# A nanobody against a bacterial DNA alkylation repair protein

The target is a DNA alkylation repair protein from Pseudomonadota, or possibly one domain of it. The site is mostly helical, with adjoining loops, and mixes charged side chains with aromatic and aliphatic ones.

Target sequence: MKEANILTRKLINLFPEVEVRNTAKSILDSYGVESYEQEPVRVRLAIIKLSGSDIEELRKTTKAAKKDFRDILSWAEYPRQSIKWSFTNGLKNKKLAKKDRAEYKKWLNTY

Starting nanobody (VHH) sequence: ELQLVESGGGLVQAGGSLTVSCAASGDTSIIFILGWSRQAPGKERELVAEILREGLKRYADTVKGRFTISRDNAKNTLYLQMNSLKPEDTAMYYCAARELSNFSRIFEHWGQGTQVTVSG

Folding the sequences together gives this model.
């Protein structure tokens, strides 16, 4: 299953009006322009998970990802592990990380 | 050298409100993420809220809807507005900062803390 197809489906569901969806896509496509901006499809999925259907949150989240995409990935993919900011508990708690990954995988597959 | 100083803690009755502040001084240009954590006696330090330079915020589930984080980048000041306070919010509240280039995602700079005590 290609992540690009998932992203397209998510955008249609979050922004059903074509004009709004085109705006959202334009904002998201601004991530991945610089050579150091890695994993653009993965990061764009993380951005829309965090911002939902709110265009202004989408702008803020995209700007934050352009500054440091790893924060955006961490918040979107590992919400439980990452919110426990202690450097040891998140890394040692494989149960939280497993739960986070299972829920993110479910979110990827939800229409 | 970056320094963080909290203020505004105190004693408040349950249901009340309080704002704590954190003033950053020194090399503030390196700050990317600011946050509040808290530690109650006998418990692990936990994240309360964090805010990115771009204004993206998140909160621990235990404070969502009651607490508001904000930052004034021009003044290098971080705020936490706490409403509908409960006795379980009693803790030492710490301001923390993380640099843009920190790949470990661990807060590296800490204040001394300000005590918030909720009676009731």
């Amino acid at each position: 299953m290609k992540e690009a197809n998932i992203l397209t489906r998510k955008l249609i569901n979050l922004f059903p009006e074509v004009e709004v969806r085109n705006t959202a896509k334009s904002i998201l496509d601004s991530y991945g322009v610089e050579s150091y901006e890695q994993e653009p499809v993965r990061v764009r999925l993380a951005i829309i998970k965090l911002s939902g259907s709110d265009i202004e949150e989408l702008r803020k989240t995209t700007k934050a990802a352009k500054k440091d995409f790893r924060d955006i990935l961490s918040w979107a993919e590992y919400p439980r592990q990452s919110i426990k900011w202690s450097f040891t508990n998140g890394l040692k708690n494989k149960k939280l990380a497993k739960k986070d990954r299972a829920e993110y995988k479910k979110w990827l597959n939800t229409y | 050298e970056l320094q963080l100083v909290e203020s505004g803690g105190g004693l408040v009755q349950a249901g009340g409100s309080l704002t704590v502040s954190c003033a950053a001084s020194g090399d503030t240009s390196i700050i990317f993420i600011l946050g509040w954590s808290r530690q109650a006696p006998g418990k692990e330090r936990e994240l309360v809220a964090e805010i990115l330079r771009e204004g993206l915020k998140r909160y621990a589930d235990t404070v969502k809807g009651r607490f508001t984080i904000s930052r004034d980048n021009a003044k290098n000041t971080l705020y936490l507005q706490m409403n509908s306070l409960k006795p379980e919010d009693t803790a030492m509240y710490y301001c923390a900062a993380r640099e843009l280039s920190n790949f470990s995602r661990i807060f590296e700079h800490w204040g001394q803390g300000t005590q918030v005590t909720v009676s009731g």

Residues are numbered sequentially along each chain, without an antibody numbering scheme. All structures and binding outcomes here are predicted, and none is measured. Each variant is made from, and compared with, the best design so far, called the template.

## CDR3 near the target's charged stretch

Q: What happens when the binder's Leu100 changes to Ser and its Phe103 to Thr?

A: Predicted affinity increases, and this variant becomes the template. Leu100 only grazes target Lys67 and Asp68, and Ser100 grazes just Asp68. Phe103 rests against target Arg70, which Thr103 hardly reaches. These lighter contacts do not explain the gain, and neither substitution can be credited alone.

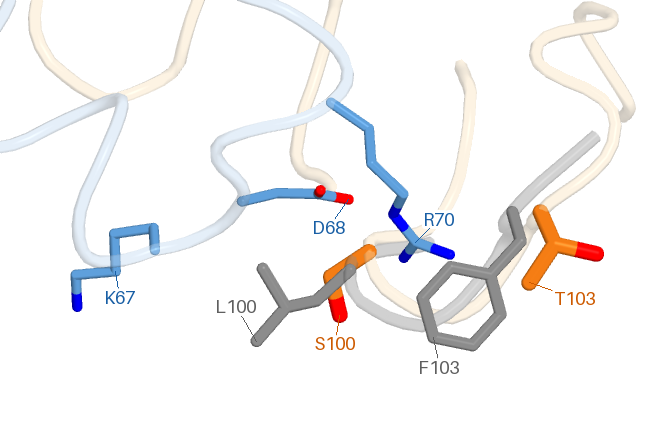
Leu100 to Ser and Phe103 to Thr, with old side chains in gray, new ones in orange, and target Lys67, Asp68 and Arg70 in blue. Throughout, dashed lines are the polar contacts of just the one model drawn; the text follows the consensus of the predictions, so the two can differ.

## Around the target's tryptophans

Q: In CDR2, what does Leu56 to Tyr do?

A: Predicted affinity decreases sharply. Leucine lies against target Trp75, whereas with tyrosine the binder cannot be placed reliably. The larger, stiffer side chain may not fit here.

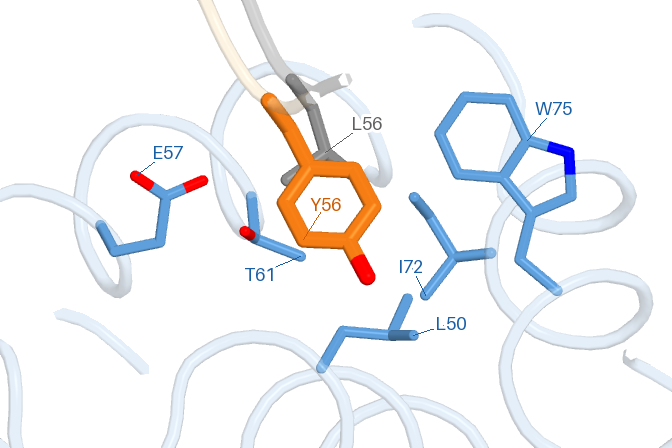
Leu56 to Tyr, with target Leu50, Glu57, Thr61, Ile72 and Trp75.

Q: And Ile106 to Val, in CDR3?

A: Predicted affinity is about the same, so the template keeps Ile106. Isoleucine leans on target Trp85, while the shorter valine meets Ser86 instead, apparently an even trade.

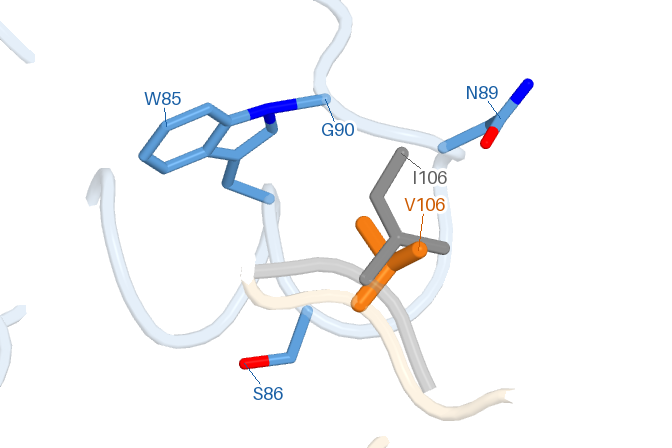
Ile106 to Val, with target Trp85, Ser86, Asn89 and Gly90.

Q: What follows from changing Arg58 to Ser in CDR2?

A: A large decrease in predicted affinity. Arginine lies along target Trp75, Ser82 and Ile83 and hydrogen bonds to Ser82. The serine variant has no dependable modelled position, plausibly because so short a side chain cannot span that surface.

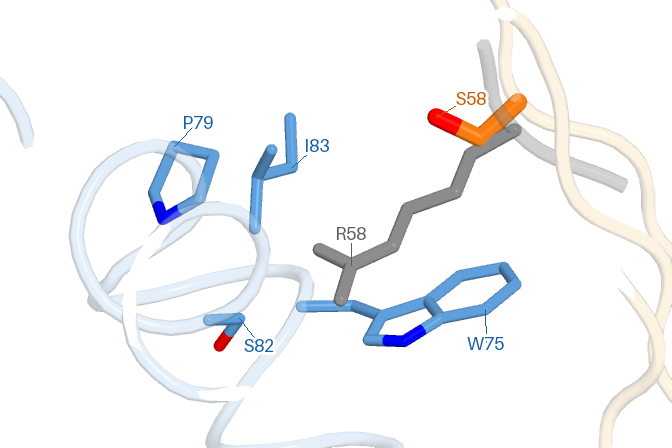
Arg58 to Ser, with target Trp75, Pro79, Ser82 and Ile83.

Q: What about reversing the charge, with Arg58 to Asp?

A: Predicted affinity decreases steeply, and the binder's placement is again uncertain. Aspartate is short and cannot normally donate a side-chain hydrogen bond, so it probably replaces neither arginine's packing nor its bond to target Ser82.

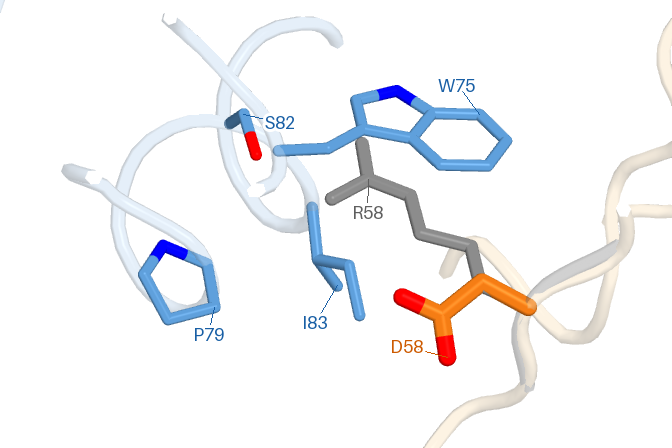
Arg58 to Asp, laid onto the template's pose, with target Trp75, Pro79, Ser82 and Ile83.

Q: How does an aromatic ring fare, with Arg58 to Phe?

A: Here too predicted affinity decreases greatly, with no trustworthy pose. Phenylalanine could in principle offer nonpolar surface to target Trp75 and Ile83, but it has no polar tip for Ser82. The position seems to need arginine's combination of reach and hydrogen bonding, and the template retains it.

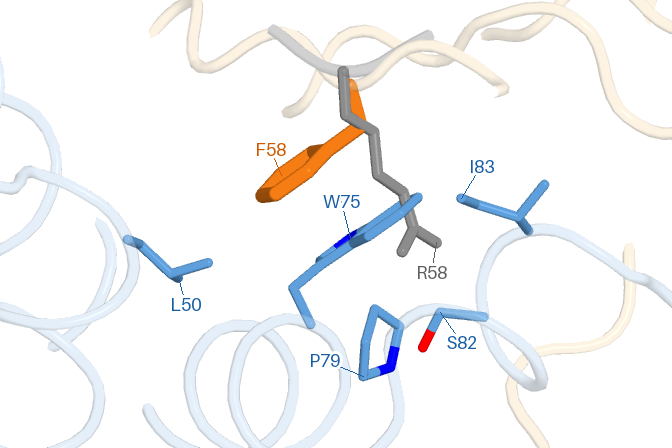
Arg58 to Phe, with target Leu50, Trp75, Pro79, Ser82 and Ile83.

## Facing target Asp68 and Asp71

Q: Binder Arg105, in CDR3, sits near the like charge of target Arg70. What does Arg105 to Gly do?

A: Predicted affinity decreases. Arginine contacts target Arg70 and forms a salt bridge with Asp71, while glycine merely brushes target Trp85 and Ser86. A new contact between binder Ser37 and target Phe87 does not make up the difference. Arginine's interactions appear to outweigh any repulsion.

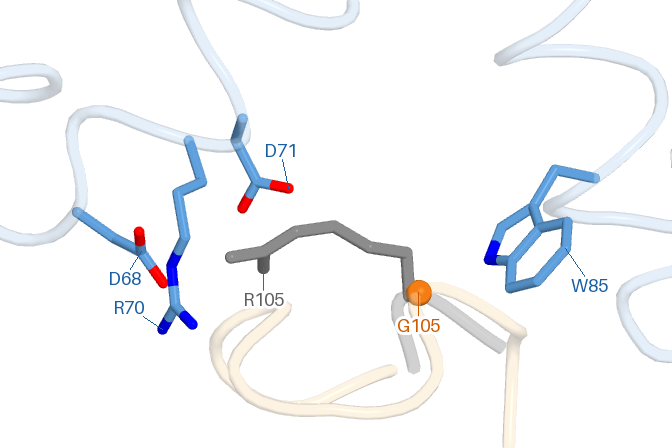
Arg105 to Gly, with target Asp68, Arg70, Asp71 and Trp85.

Q: In CDR1, what comes of Phe32 to Arg?

A: Predicted affinity increases greatly, and Arg32 enters the template. Phenylalanine sits against target Lys67 and Asp68, a nonpolar ring among charges. Arginine keeps the Lys67 contact, hydrogen bonds to the backbone of target Ala64 and forms a salt bridge with Asp71. This closer match to a polar, partly acidic surface probably accounts for the gain.

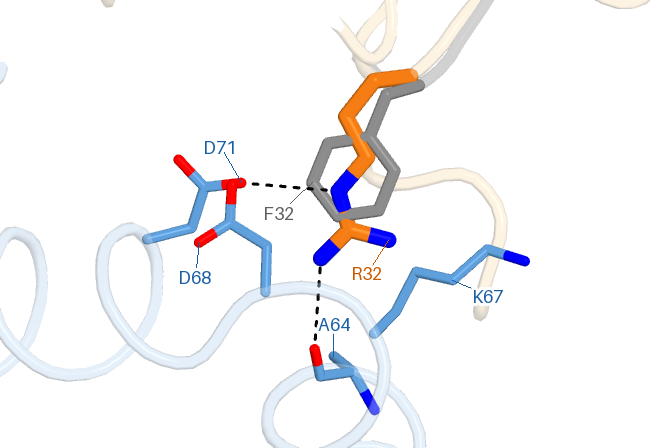
Phe32 to Arg, with target Ala64, Lys67, Asp68 and Asp71.

## Across the three CDRs

Q: What if the branch in a CDR2 side chain moves, with Leu56 to Ile?

A: There is little change in predicted affinity, and Leu56 stays. In this template leucine touches target Thr61 and Trp75. Isoleucine keeps those contacts and adds Lys60, suggesting that either aliphatic shape fits.

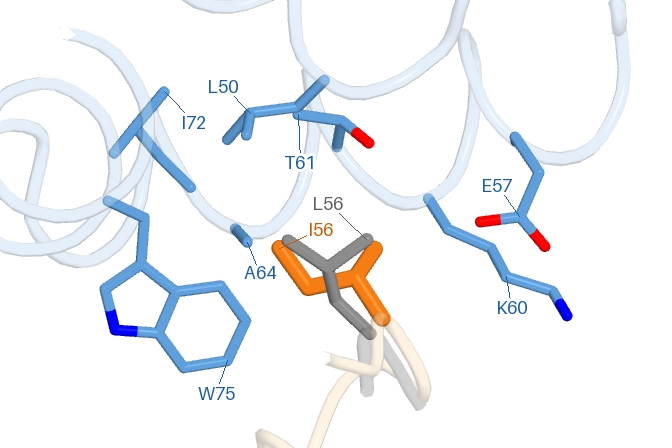
Leu56 to Ile, with target residues including Lys60, Thr61 and Trp75.

Q: What is the effect of Asn102 to Trp in CDR3?

A: It decreases predicted affinity. Neither side chain makes lasting contact with the target, although binder Arg105 gains a contact with target Trp85. The contacts leave this loss unexplained.

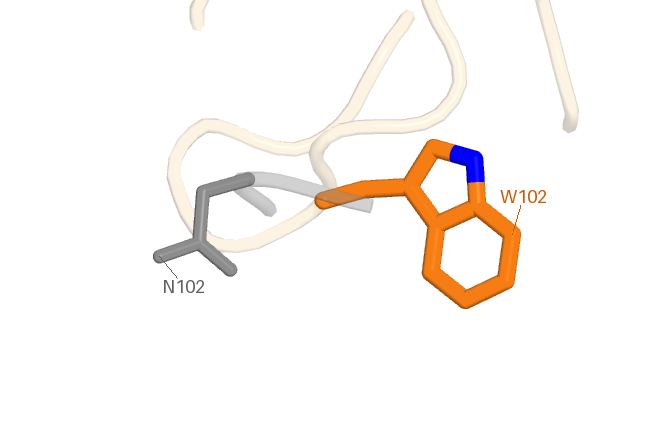
Asn102 to Trp, with the template laid onto the variant's pose and no target residue near enough to draw.

Q: Suppose CDR3 takes a polar side chain, with Ile106 to Asn?

A: Predicted affinity holds roughly steady, and the template is unchanged. Isoleucine's packing against target Trp85 gives way to faint contact with Trp85 and Ser86, and binder Arg105 loses a salt bridge to target Asp68. Together with the valine result, this suggests a tolerant position.

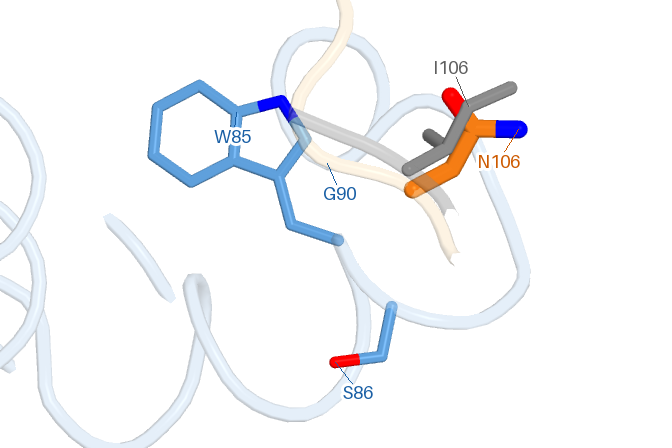
Ile106 to Asn, with target Trp85, Ser86 and Gly90.

Q: What do Glu54 to Trp and Arg58 to Tyr do together in CDR2?

A: They bring a large decrease in predicted affinity. In the template, Glu54 rests on target Lys63 and Ala64, and Arg58 engages target Trp75, Ser82 and Ile83. The variant yields no reliable arrangement to compare. Given the earlier results, losing Arg58 could be enough, so the effect of Trp54 is unknown.

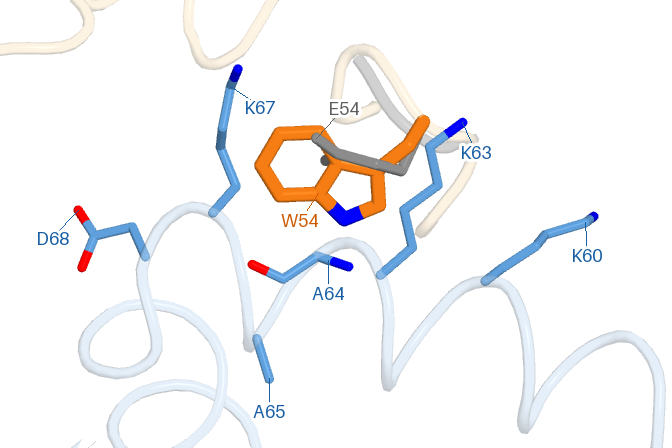
Glu54 to Trp, laid onto the template's pose, with target residues including Lys60, Lys63, Ala64 and Lys67.

Q: And Glu54 to Tyr paired with Arg58 to Leu?

A: Predicted affinity again decreases sharply, and the modelled complex is too uncertain to read. Leucine cannot reproduce arginine's hydrogen bond to target Ser82, which may contribute, but the two substitutions cannot be separated.

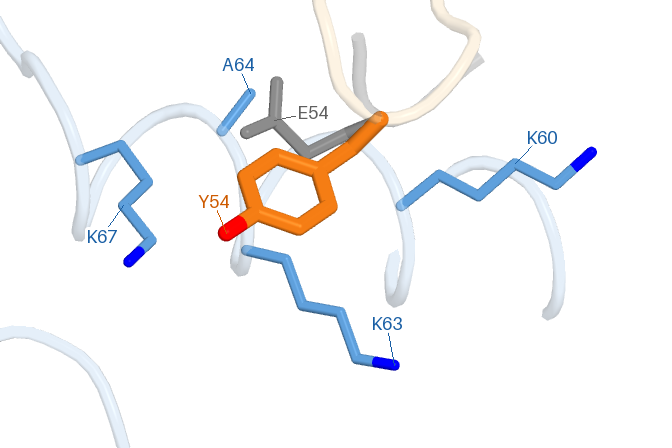
Glu54 to Tyr, with target Lys60, Lys63, Ala64 and Lys67.

Q: Back in CDR1, what does Ile33 to Ser do?

A: Predicted affinity increases, and Ser33 is carried forward. Isoleucine just skims target Asp71, and serine makes no persistent target contact. Elsewhere, binder Ile106 gains contact with target Asn89, while binder Arg58 loses its packing against target Ser82 but keeps the hydrogen bond. Removing a nonpolar group near an aspartate may help, though the contacts give no clear explanation.

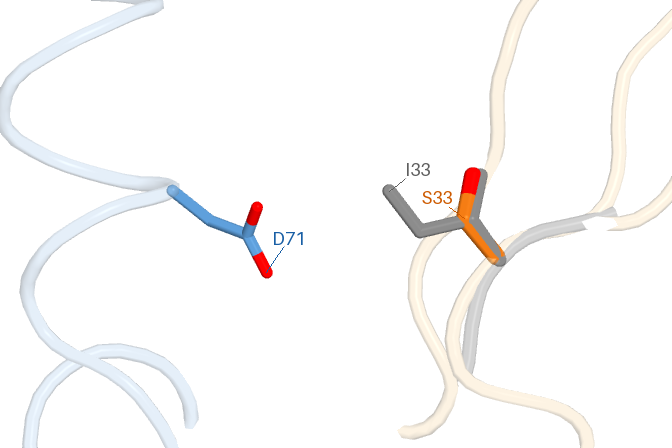
Ile33 to Ser, with target Asp71.

## CDR2 against the helical face

Q: What happens with Glu54 to Val on its own?

A: Predicted affinity decreases greatly. The pose shifts, and contact at this position moves from target Lys63 and Ala64 to Ala64 and Lys67. Binder Arg32 loses its hydrogen bond to the target's Ala64 backbone, binder Ser104 its backbone hydrogen bond to target Trp85, and binder Leu47 its contact with target Phe87. Binder Glu44 does gain a salt bridge with target Lys92. Glutamate at 54 may suit the nearby lysines and help hold the binder's orientation, even without a salt bridge of its own.

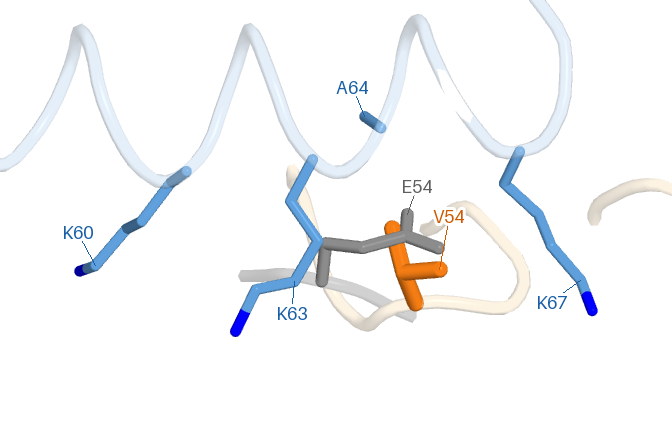
Glu54 to Val, with target Lys60, Lys63, Ala64 and Lys67.

Q: How does Leu52 to Met compare with the template?

A: The two are about level in predicted affinity, so Leu52 remains. Leucine sits against target Trp75. Methionine, flexible and also nonpolar, keeps that contact and reaches Asp71 and Ile72 without evident benefit.

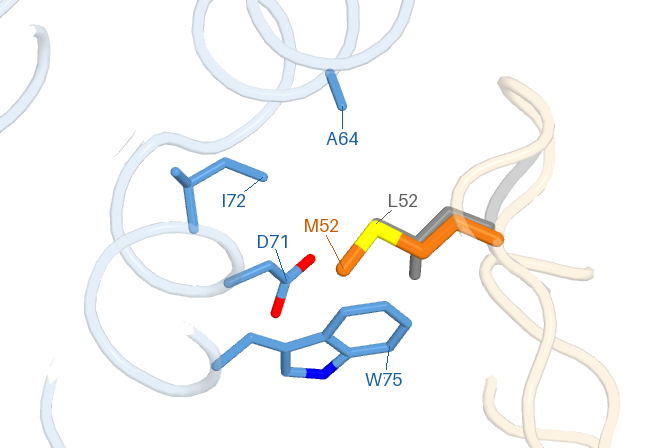
Leu52 to Met, with target Ala64, Asp71, Ile72 and Trp75.

Q: What about Leu52 to Tyr?

A: This time predicted affinity decreases. Tyrosine touches target Asp71 and hydrogen bonds to Trp75 in place of leucine's packing. Binder Glu50 likewise trades packing on Trp75 for a hydrogen bond, and binder Leu47 gains contact with Trp75 and a backbone hydrogen bond with target Ile83. However, binder Leu56 leaves Trp75, and binder Arg58 loses its bond to target Ser82. The new interactions seem to be worth less than those they displace.

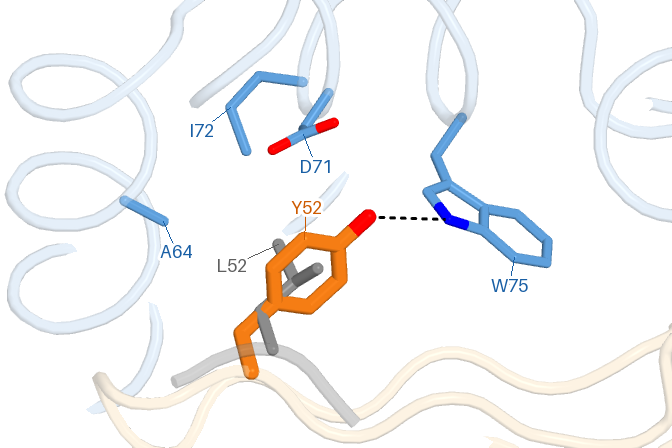
Leu52 to Tyr, with target Ala64, Asp71, Ile72 and Trp75.

Q: And a polar residue close to leucine in shape, with Leu52 to Asn?

A: The result is a decrease in predicted affinity. Asparagine still touches target Trp75 and hydrogen bonds to Asp71. Binder Arg32 gains a salt bridge with target Asp68 but loses its bond to Ala64, and binder Ser104 loses its bond to target Trp85. Binder Glu54 leaves target Lys63 and comes near the like charges of Asp68 and Asp71. As with tyrosine, a local hydrogen bond appears to come at the neighbours' expense.

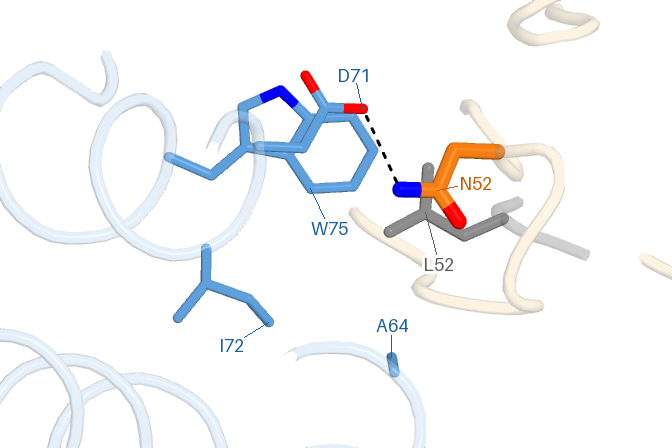
Leu52 to Asn, with target Ala64, Asp71, Ile72 and Trp75.

Q: What does Leu56 to Phe do?

A: Predicted affinity decreases steeply. Phenylalanine keeps leucine's contacts with target Thr61 and Trp75 and adds target Leu50, while binder Arg58 regains packing against target Ser82, so the contacts alone do not explain the loss. Since tyrosine also fares badly and isoleucine is tolerated, an aromatic ring is probably the wrong shape for this space.

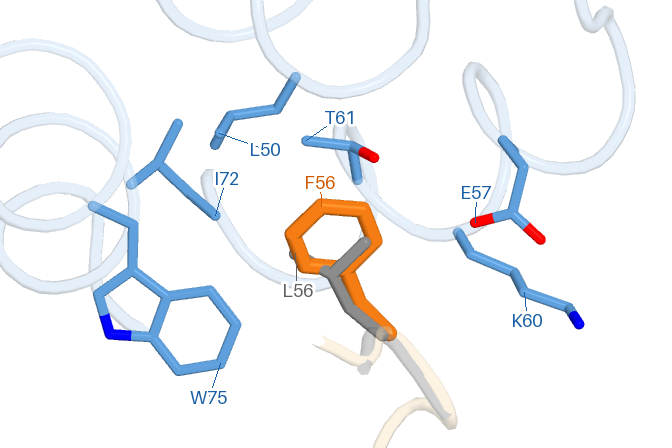
Leu56 to Phe, with target residues including Leu50, Thr61 and Trp75.

## The whole interface

The best design carries Phe32 to Arg, Ile33 to Ser, Leu100 to Ser and Phe103 to Thr. Its predicted affinity is far higher than that of the starting nanobody, and its interface is modelled with confidence.

Final sequence: ELQLVESGGGLVQAGGSLTVSCAASGDTSIIRSLGWSRQAPGKERELVAEILREGLKRYADTVKGRFTISRDNAKNTLYLQMNSLKPEDTAMYYCAARESSNTSRIFEHWGQGTQVTVSG

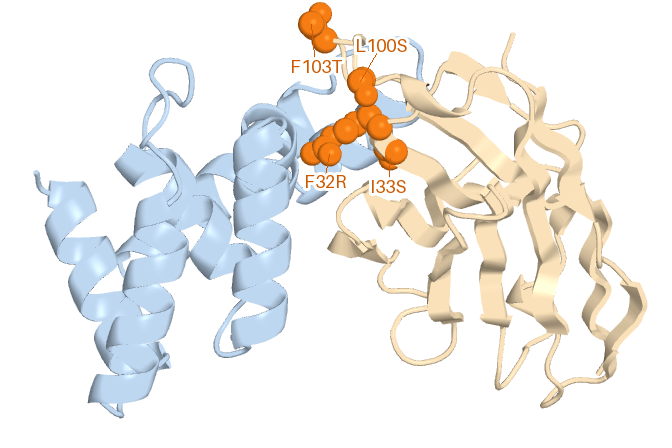
The final complex, with the target in pale blue, the binder in pale orange, and side chains that differ from the start as orange spheres.

The predictions favor positive, hydrogen-bonding side chains opposite the target's aspartates. Binder Arg32, Arg98 and Arg105 all form salt bridges with target Asp71, and Arg105 also pairs with Asp68. Around target Trp75, they favor nonpolar, non-aromatic residues: Leu or Met at binder position 52, and Leu or Ile at 56. Beside these, they favor Arg58, reaching across target Trp75 and Ile83 to bond with Ser82, and Glu54 against target Lys63 and Ala64.

In the model, the binder's framework residues Arg45, Leu47 and Trp110 cover target Phe87, its Glu44 pairs with target Lys84, and its CDR3 backbone hydrogen bonds to target Trp85 and Ser86, though no variant tests these directly. Small polar residues are favored at binder position 33 and, as a pair, at 100 and 103, while 106 accepts Ile, Val or Asn.

The predictions argue against replacing the binder's Arg58, and against Gly at 105, Val at 54, aromatic rings at 56, Tyr or Asn at 52, and Trp at 102. They do not reward an added contact for its own sake, especially when it disturbs the interactions around it.